Researcher: A tryptophan on a target loop stands out at this site, with two binder helices gathered around it. The target is DNA polymerase subunit beta from Cyanophyceae, possibly a single domain of it, and the binder is an 86-residue minibinder.

Target sequence: MNLELLKEKREEIINIASKHGAYNVRVFGSVARGEADEKSDIDFLIDYDINEITPWFPVRLIRELENLLGKKVDVVTVNGLKQRIKERVLQEAINL

Starting binder sequence: SMAEMLQELIDALPYLIGSGEAEMRLKRNAKALRRIAKRSKHRKELLEIAKAIEKMIKKGEVNKKGIEKVIKLAEKLHKKAKKEEQ

Modeller: All structures and binding effects here are computed predictions, not experimental findings. Each trial is compared with the parent sequence, meaning the best design so far.

Researcher: The first trial makes the binder replacements S19->N, E21->Y and A32->I. In the loop, S19 grazes target N79 and G80, and E21 hydrogen-bonds to target Y48 and N79. A32, in helix 2, rests against target P55 and W56. What happens?

Modeller: The variant scores far below the parent sequence and has no reliable placement on the target. Losing the glutamate's hydrogen bonds may contribute, but the three replacements cannot be separated.

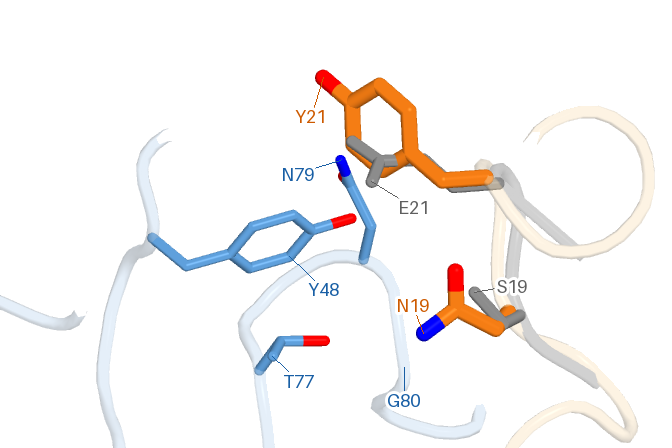
Binder E21->Y and S19->N are overlaid on the parent pose near target Y48, T77, N79 and G80, with old side chains gray, new ones orange and target residues blue. Dashes in these pictures mark polar contacts in a single prediction; the text goes by what most predictions agree on, which may be fewer bonds.

Researcher: What about M5->R, Y15->E and E21->Q? In helix 1, M5 touches target W56, while Y15 lies against target P58 and I62 and hydrogen-bonds to D74.

Modeller: They are predicted to be severely damaging, and the pose becomes uncertain. Putting charges at two largely nonpolar contacts, while neutralizing binder E21, plausibly disturbs several patches at once.

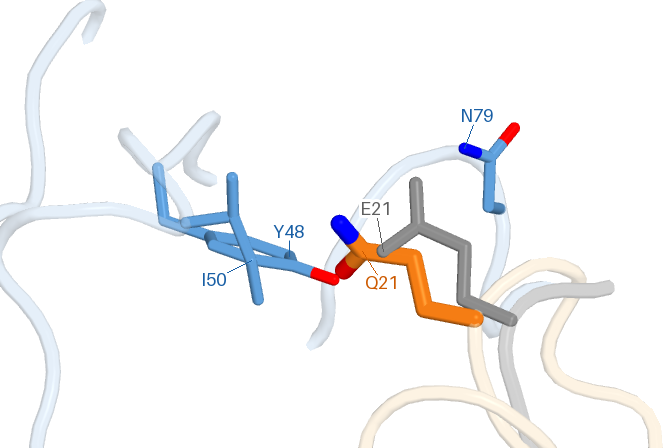
Binder E21->Q is overlaid on the parent pose near target Y48, I50 and N79.

Researcher: Suppose E21->V comes with D11->I. D11, in helix 1, touches target V59 and forms a salt bridge with R63.

Modeller: That scores far below the parent sequence, with no dependable pose. Neither new side chain can form hydrogen bonds or salt bridges, which may explain the drop.

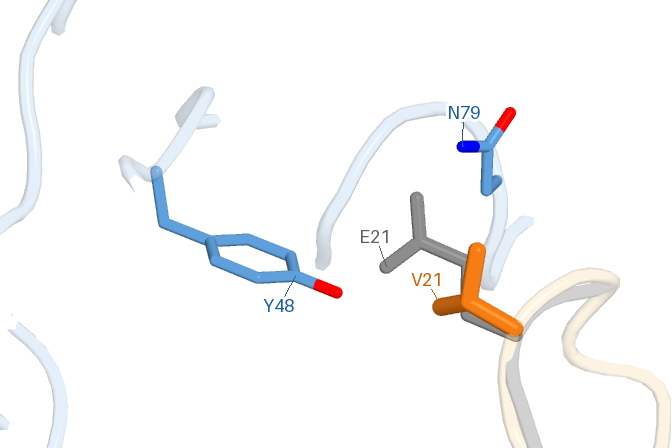
Binder E21->V is overlaid on the parent pose near target Y48 and N79.

Researcher: And D11->V, E21->Q and L33->Y? L33 meets target W56 from helix 2.

Modeller: The set is predicted to be highly damaging, and no clear arrangement emerges. Glutamine keeps glutamate's shape without its charge, so charge may matter at binder position 21, though either companion could be responsible.

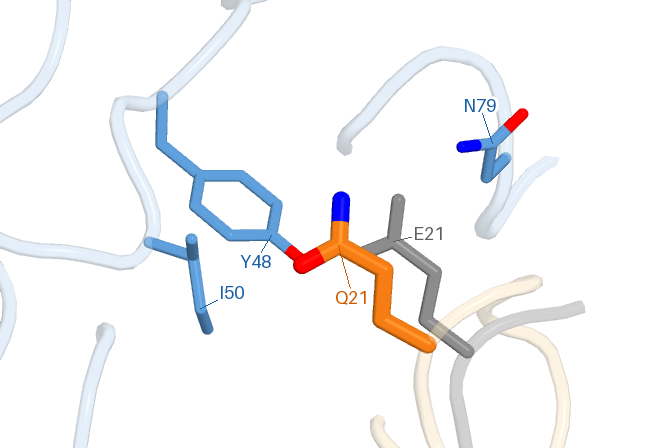
Binder E21->Q appears on the parent pose beside target Y48, I50 and N79.

Researcher: How do L9->W and I36->W fare? L9, in helix 1, presses against target W56, which I36, in helix 2, only brushes.

Modeller: They score far below the parent sequence. Each tryptophan touches W56 much as its predecessor does, but binder L33 loses its contact with it. The bulky rings probably crowd the space around W56.

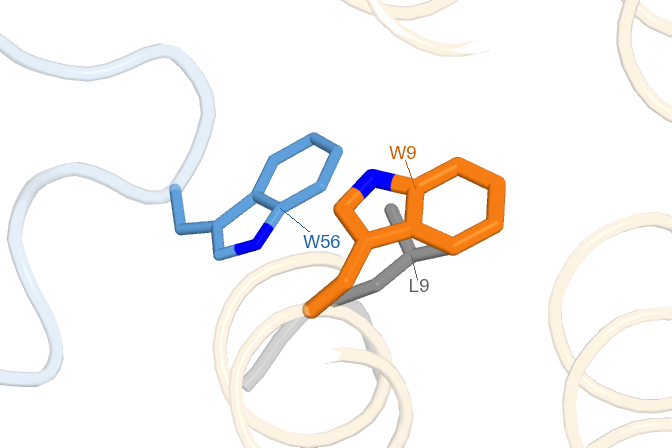
Binder L9->W is shown with target W56.

Researcher: Take S19->N, near target N79 and G80, together with L33->F, beside target W56.

Modeller: The pair is predicted to be strongly damaging. N19 skims target T77, N79 and G80, while F33 has no lasting contact, and binder N29 shifts from target W56 to P55. A disturbed fit around W56 is the likely cause.

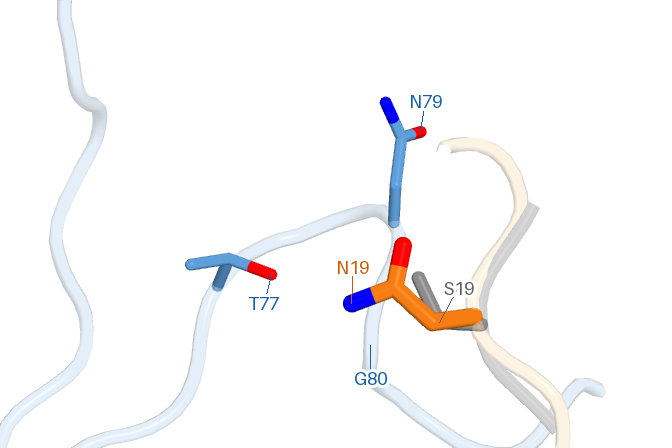
Binder S19->N is shown with target T77, N79 and G80.

Researcher: What of A12->F, G20->E and N29->I? A12 and N29 touch target W56 from helices 1 and 2, and the loop residue G20 shares a backbone hydrogen bond with target N79.

Modeller: This scores far below the parent sequence. F12 spreads across target W56 through V59, and E20 keeps the backbone bond while adding a salt bridge to target K86. However, I29 touches target P55 instead of W56, and binder D11 loses its contact with target V59. The added contacts may come at the expense of the original fit.

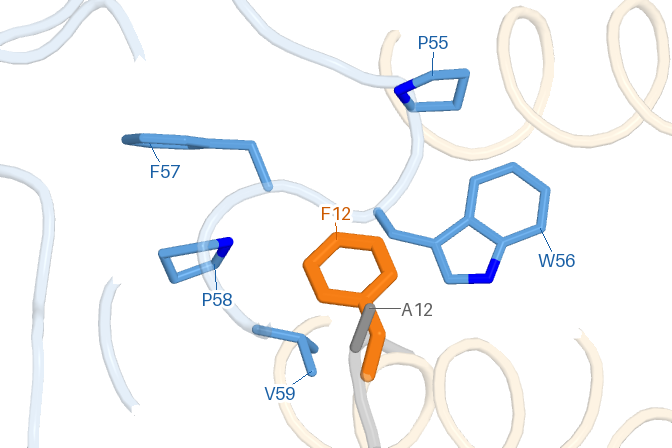
Binder A12->F is shown with target P55, W56, F57, P58 and V59.

Researcher: What if tyrosines replace both the alanine beside target W56 and the glutamate bonded to target Y48 and N79, as A12->Y and E21->Y?

Modeller: Those are predicted to be very damaging, leaving the binder without a settled position. Crowding at position 12 and lost hydrogen bonds at 21 are both plausible causes.

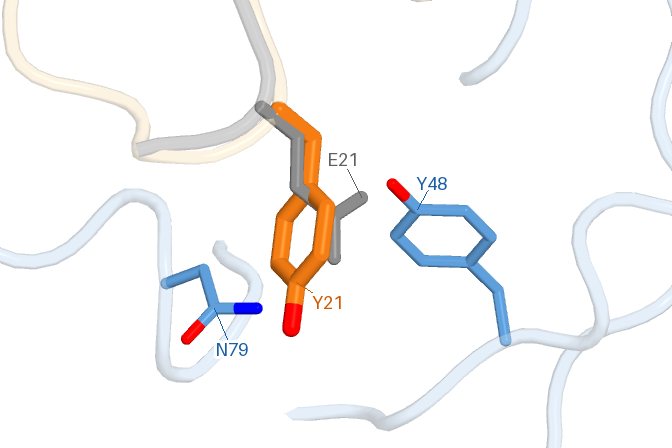
Binder E21->Y is overlaid on the parent pose near target Y48 and N79.

Researcher: Consider R28->V and N29->S in helix 2. R28 lies along target I50 and hydrogen-bonds to its backbone, while N29 touches target W56.

Modeller: The result scores far below the parent sequence. V28 only grazes target P55, and S29 only grazes P55 and W56. These side chains seem too short to span the gap.

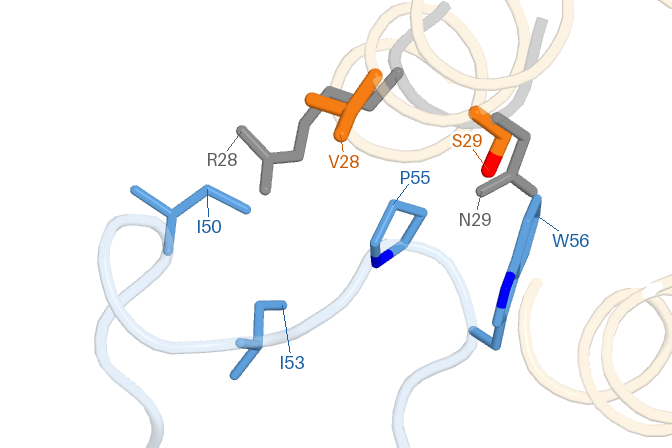
Binder R28->V and N29->S are shown with target I50, I53, P55 and W56.

Researcher: How about E8->M, L9->N and M24->E? E8, in helix 1, touches target W56, V59 and R60 and forms salt bridges with R60 and R63. L9 meets target W56, and M24, in helix 2, meets target I50.

Modeller: Together they are predicted to be severely damaging, with no trustworthy pose. A likely reason is that they remove salt bridges while setting polar groups against hydrophobic surfaces.

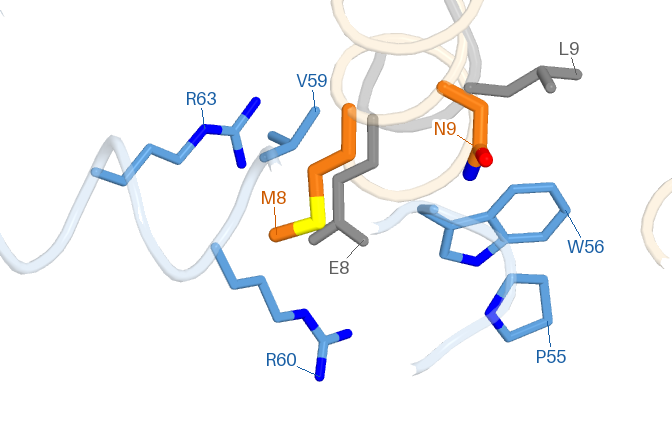
Binder E8->M and L9->N are overlaid on the parent pose near target W56, V59, R60 and R63.

Researcher: And Y15->W with N29->Q? Y15 contacts target P58, I62 and D74, and N29 contacts target W56.

Modeller: This scores above the parent sequence, and both replacements carry forward. W15 lies against target F57, P58 and T77 and hydrogen-bonds to the V75 backbone. Q29 touches target P55 and W56 and hydrogen-bonds to the P55 backbone. The broader indole ring and longer amide side chain each combine packing with a bond to exposed backbone, so either may account for the gain.

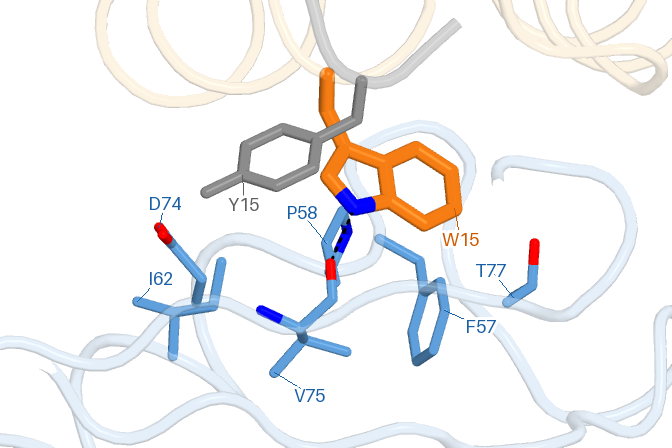
Binder Y15->W is shown with target F57, P58, I62, D74, V75 and T77.

Researcher: What follows from L9->M, R25->F and E68->K? L9 touches target W56. R25, in helix 2, lies against target I53 and F57 and hydrogen-bonds to the P55 and F57 backbones. E68, in helix 4, has no stable target contact.

Modeller: The combination is predicted to be advantageous and becomes the parent sequence. F25 nestles among target Y48, I53 and F57, M9 stays on W56, and K68 remains off the interface. Binder E8 and M24 pick up target V59 and Y48 respectively, while A32 loses W56. That hydrophobic patch may prefer a ring to arginine, even without the hydrogen bonds, but F25's effect is not isolated.

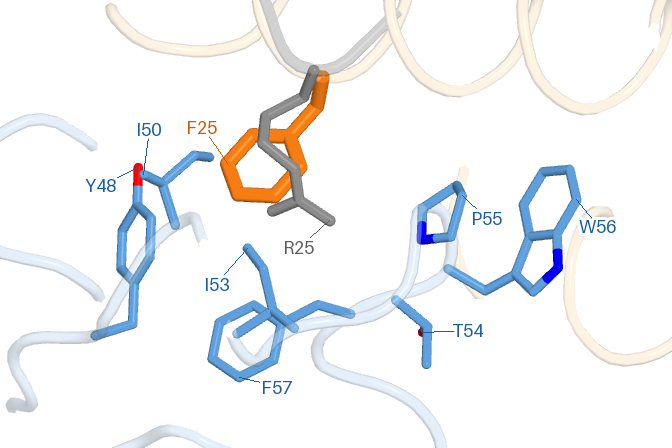
Binder R25->F is shown with target Y48, I53, P55, F57 and their neighbors.

Researcher: What about A3->S and S19->N? A3, in helix 1, has no lasting target contact, and S19 now only brushes target G80.

Modeller: They are predicted to be tolerated, scoring about level with the parent sequence, which stays unchanged. N19 settles against G80, while binder M24 loses target Y48, so small effects may offset each other.

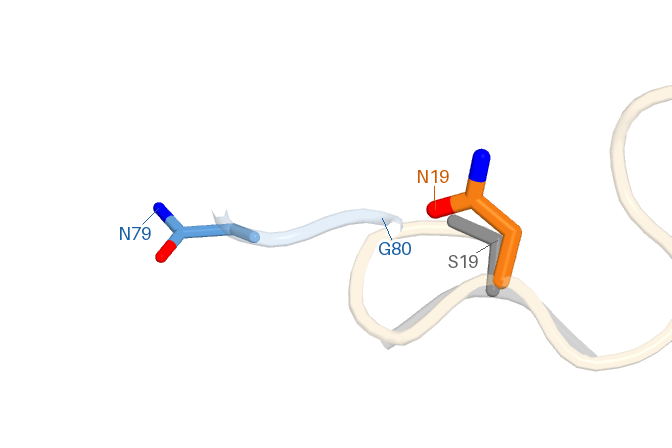
Binder S19->N is shown with target N79 and G80.

Researcher: And if S19->N comes with P14->K instead? P14, in helix 1, makes no regular contact with the target.

Modeller: That pair scores above the parent sequence, and both are kept. K14 stays off the target, and N19 only skims G80. Binder G20 moves its backbone bond from target N79 to G80, A32 regains target W56, and W15 loses target F57. Since S19->N brings no gain alongside A3->S, removing a helix-straining proline may be what helps, but the contacts do not settle it.

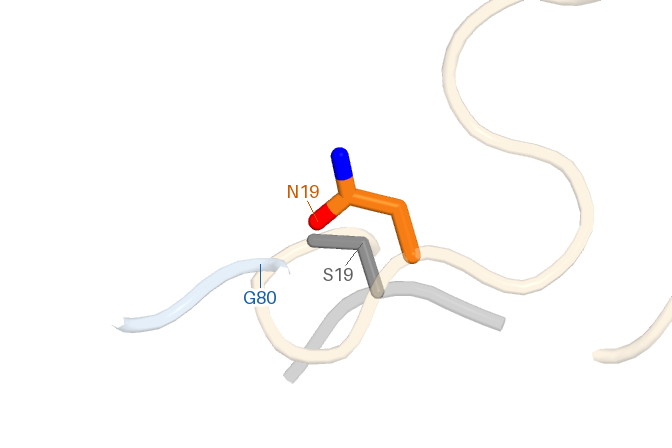
Binder S19->N is shown with target G80.

Researcher: How do M24->V and I36->F compare? M24 rests on target Y48 and I50, and I36 grazes target W56.

Modeller: They score about the same as the parent sequence and are not retained. V24 makes only faint contact with Y48 and I50, while F36 sits against W56. The loss and gain may cancel.

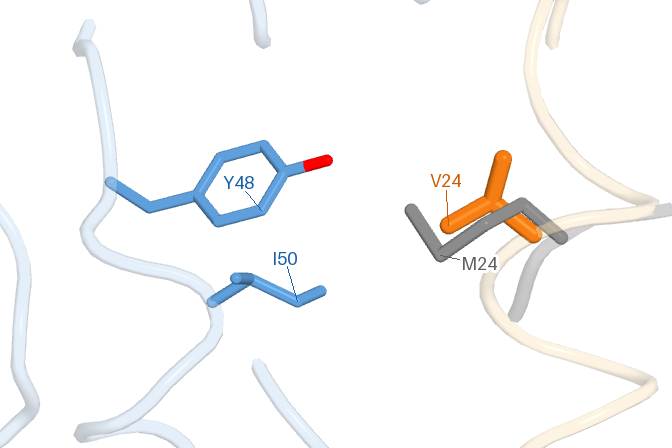
Binder M24->V is shown with target Y48 and I50.

Researcher: Take E8->Y, E21->R and A32->R. E8 touches target W56, V59 and R60, with a salt bridge to R60. E21 now hydrogen-bonds to target Y48 and T77, and A32 meets target P55 and W56.

Modeller: These are predicted to be heavily damaging. Y8 keeps the packing without the salt bridge, R21 loses steady contact, and R32 retains only P55. Binder G20 and Q29 also lose their bonds to the target backbone. Every trial replacing E21 fares badly, which suggests it anchors the loop, although it never changes alone.

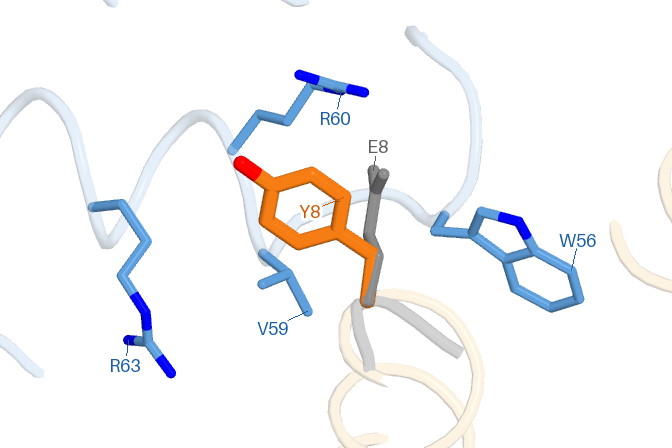
Binder E8->Y is shown with target W56, V59, R60 and R63.

Researcher: What about E8->F, N19->S and G20->Y? E8 pairs with target R60, N19 brushes target G80, and G20 bonds to that glycine's backbone.

Modeller: The variant scores below the parent sequence. F8 touches target W56, V59, R60 and R63. Y20 keeps the backbone bond and lies against target G80 and K82, S19 skims G80, and binder E21 gains contact with it. The extra packing may not repay the lost salt bridge, though the loop replacements could also contribute.

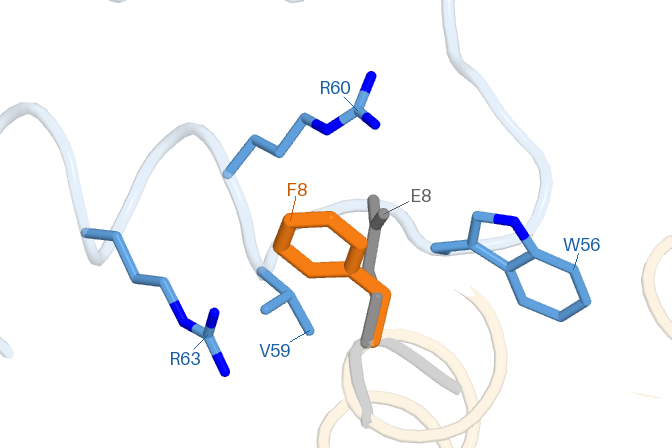
Binder E8->F is shown with target W56, V59, R60 and R63.

Researcher: Which design is best overall?

Modeller: The one carrying L9->M, P14->K, Y15->W, S19->N, R25->F, N29->Q and E68->K. It scores far above the start, and its interface is predicted with confidence.

Final binder sequence: SMAEMLQEMIDALKWLIGNGEAEMFLKRQAKALRRIAKRSKHRKELLEIAKAIEKMIKKGEVNKKGIKKVIKLAEKLHKKAKKEEQ

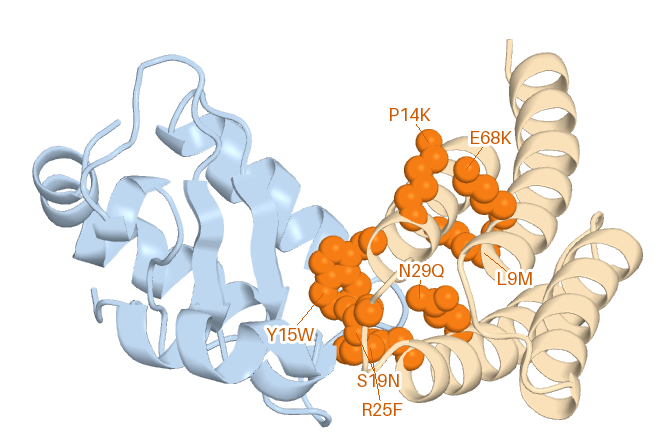
The whole final complex is shown with the target pale blue, the binder pale orange and side chains that differ from the start as orange spheres.

Researcher: So what does this target want from a binder?

Modeller: The predictions favor a close-fitting cradle for target W56, made from binder M5, M9, A12, A32 and L33, with small side chains at 12 and 32. They favor aromatic rings on the neighboring hydrophobic patches: W15 against target P58, and F25 against target Y48, I53 and F57, with nonpolar M24 alongside.

They also favor acids at binder positions 8 and 11, facing target R60 and R63, and glutamate at 21, bonding to target Y48 and T77. Binder W15, G20, R28 and Q29 all hydrogen-bond to the target backbone, which at 28 and 29 appears to require long polar side chains.

The combinations to avoid are those that remove these acids, shorten 28 and 29, or put large rings at 9, 12 or 33. Because every trial changes several residues, each single-position preference remains an inference.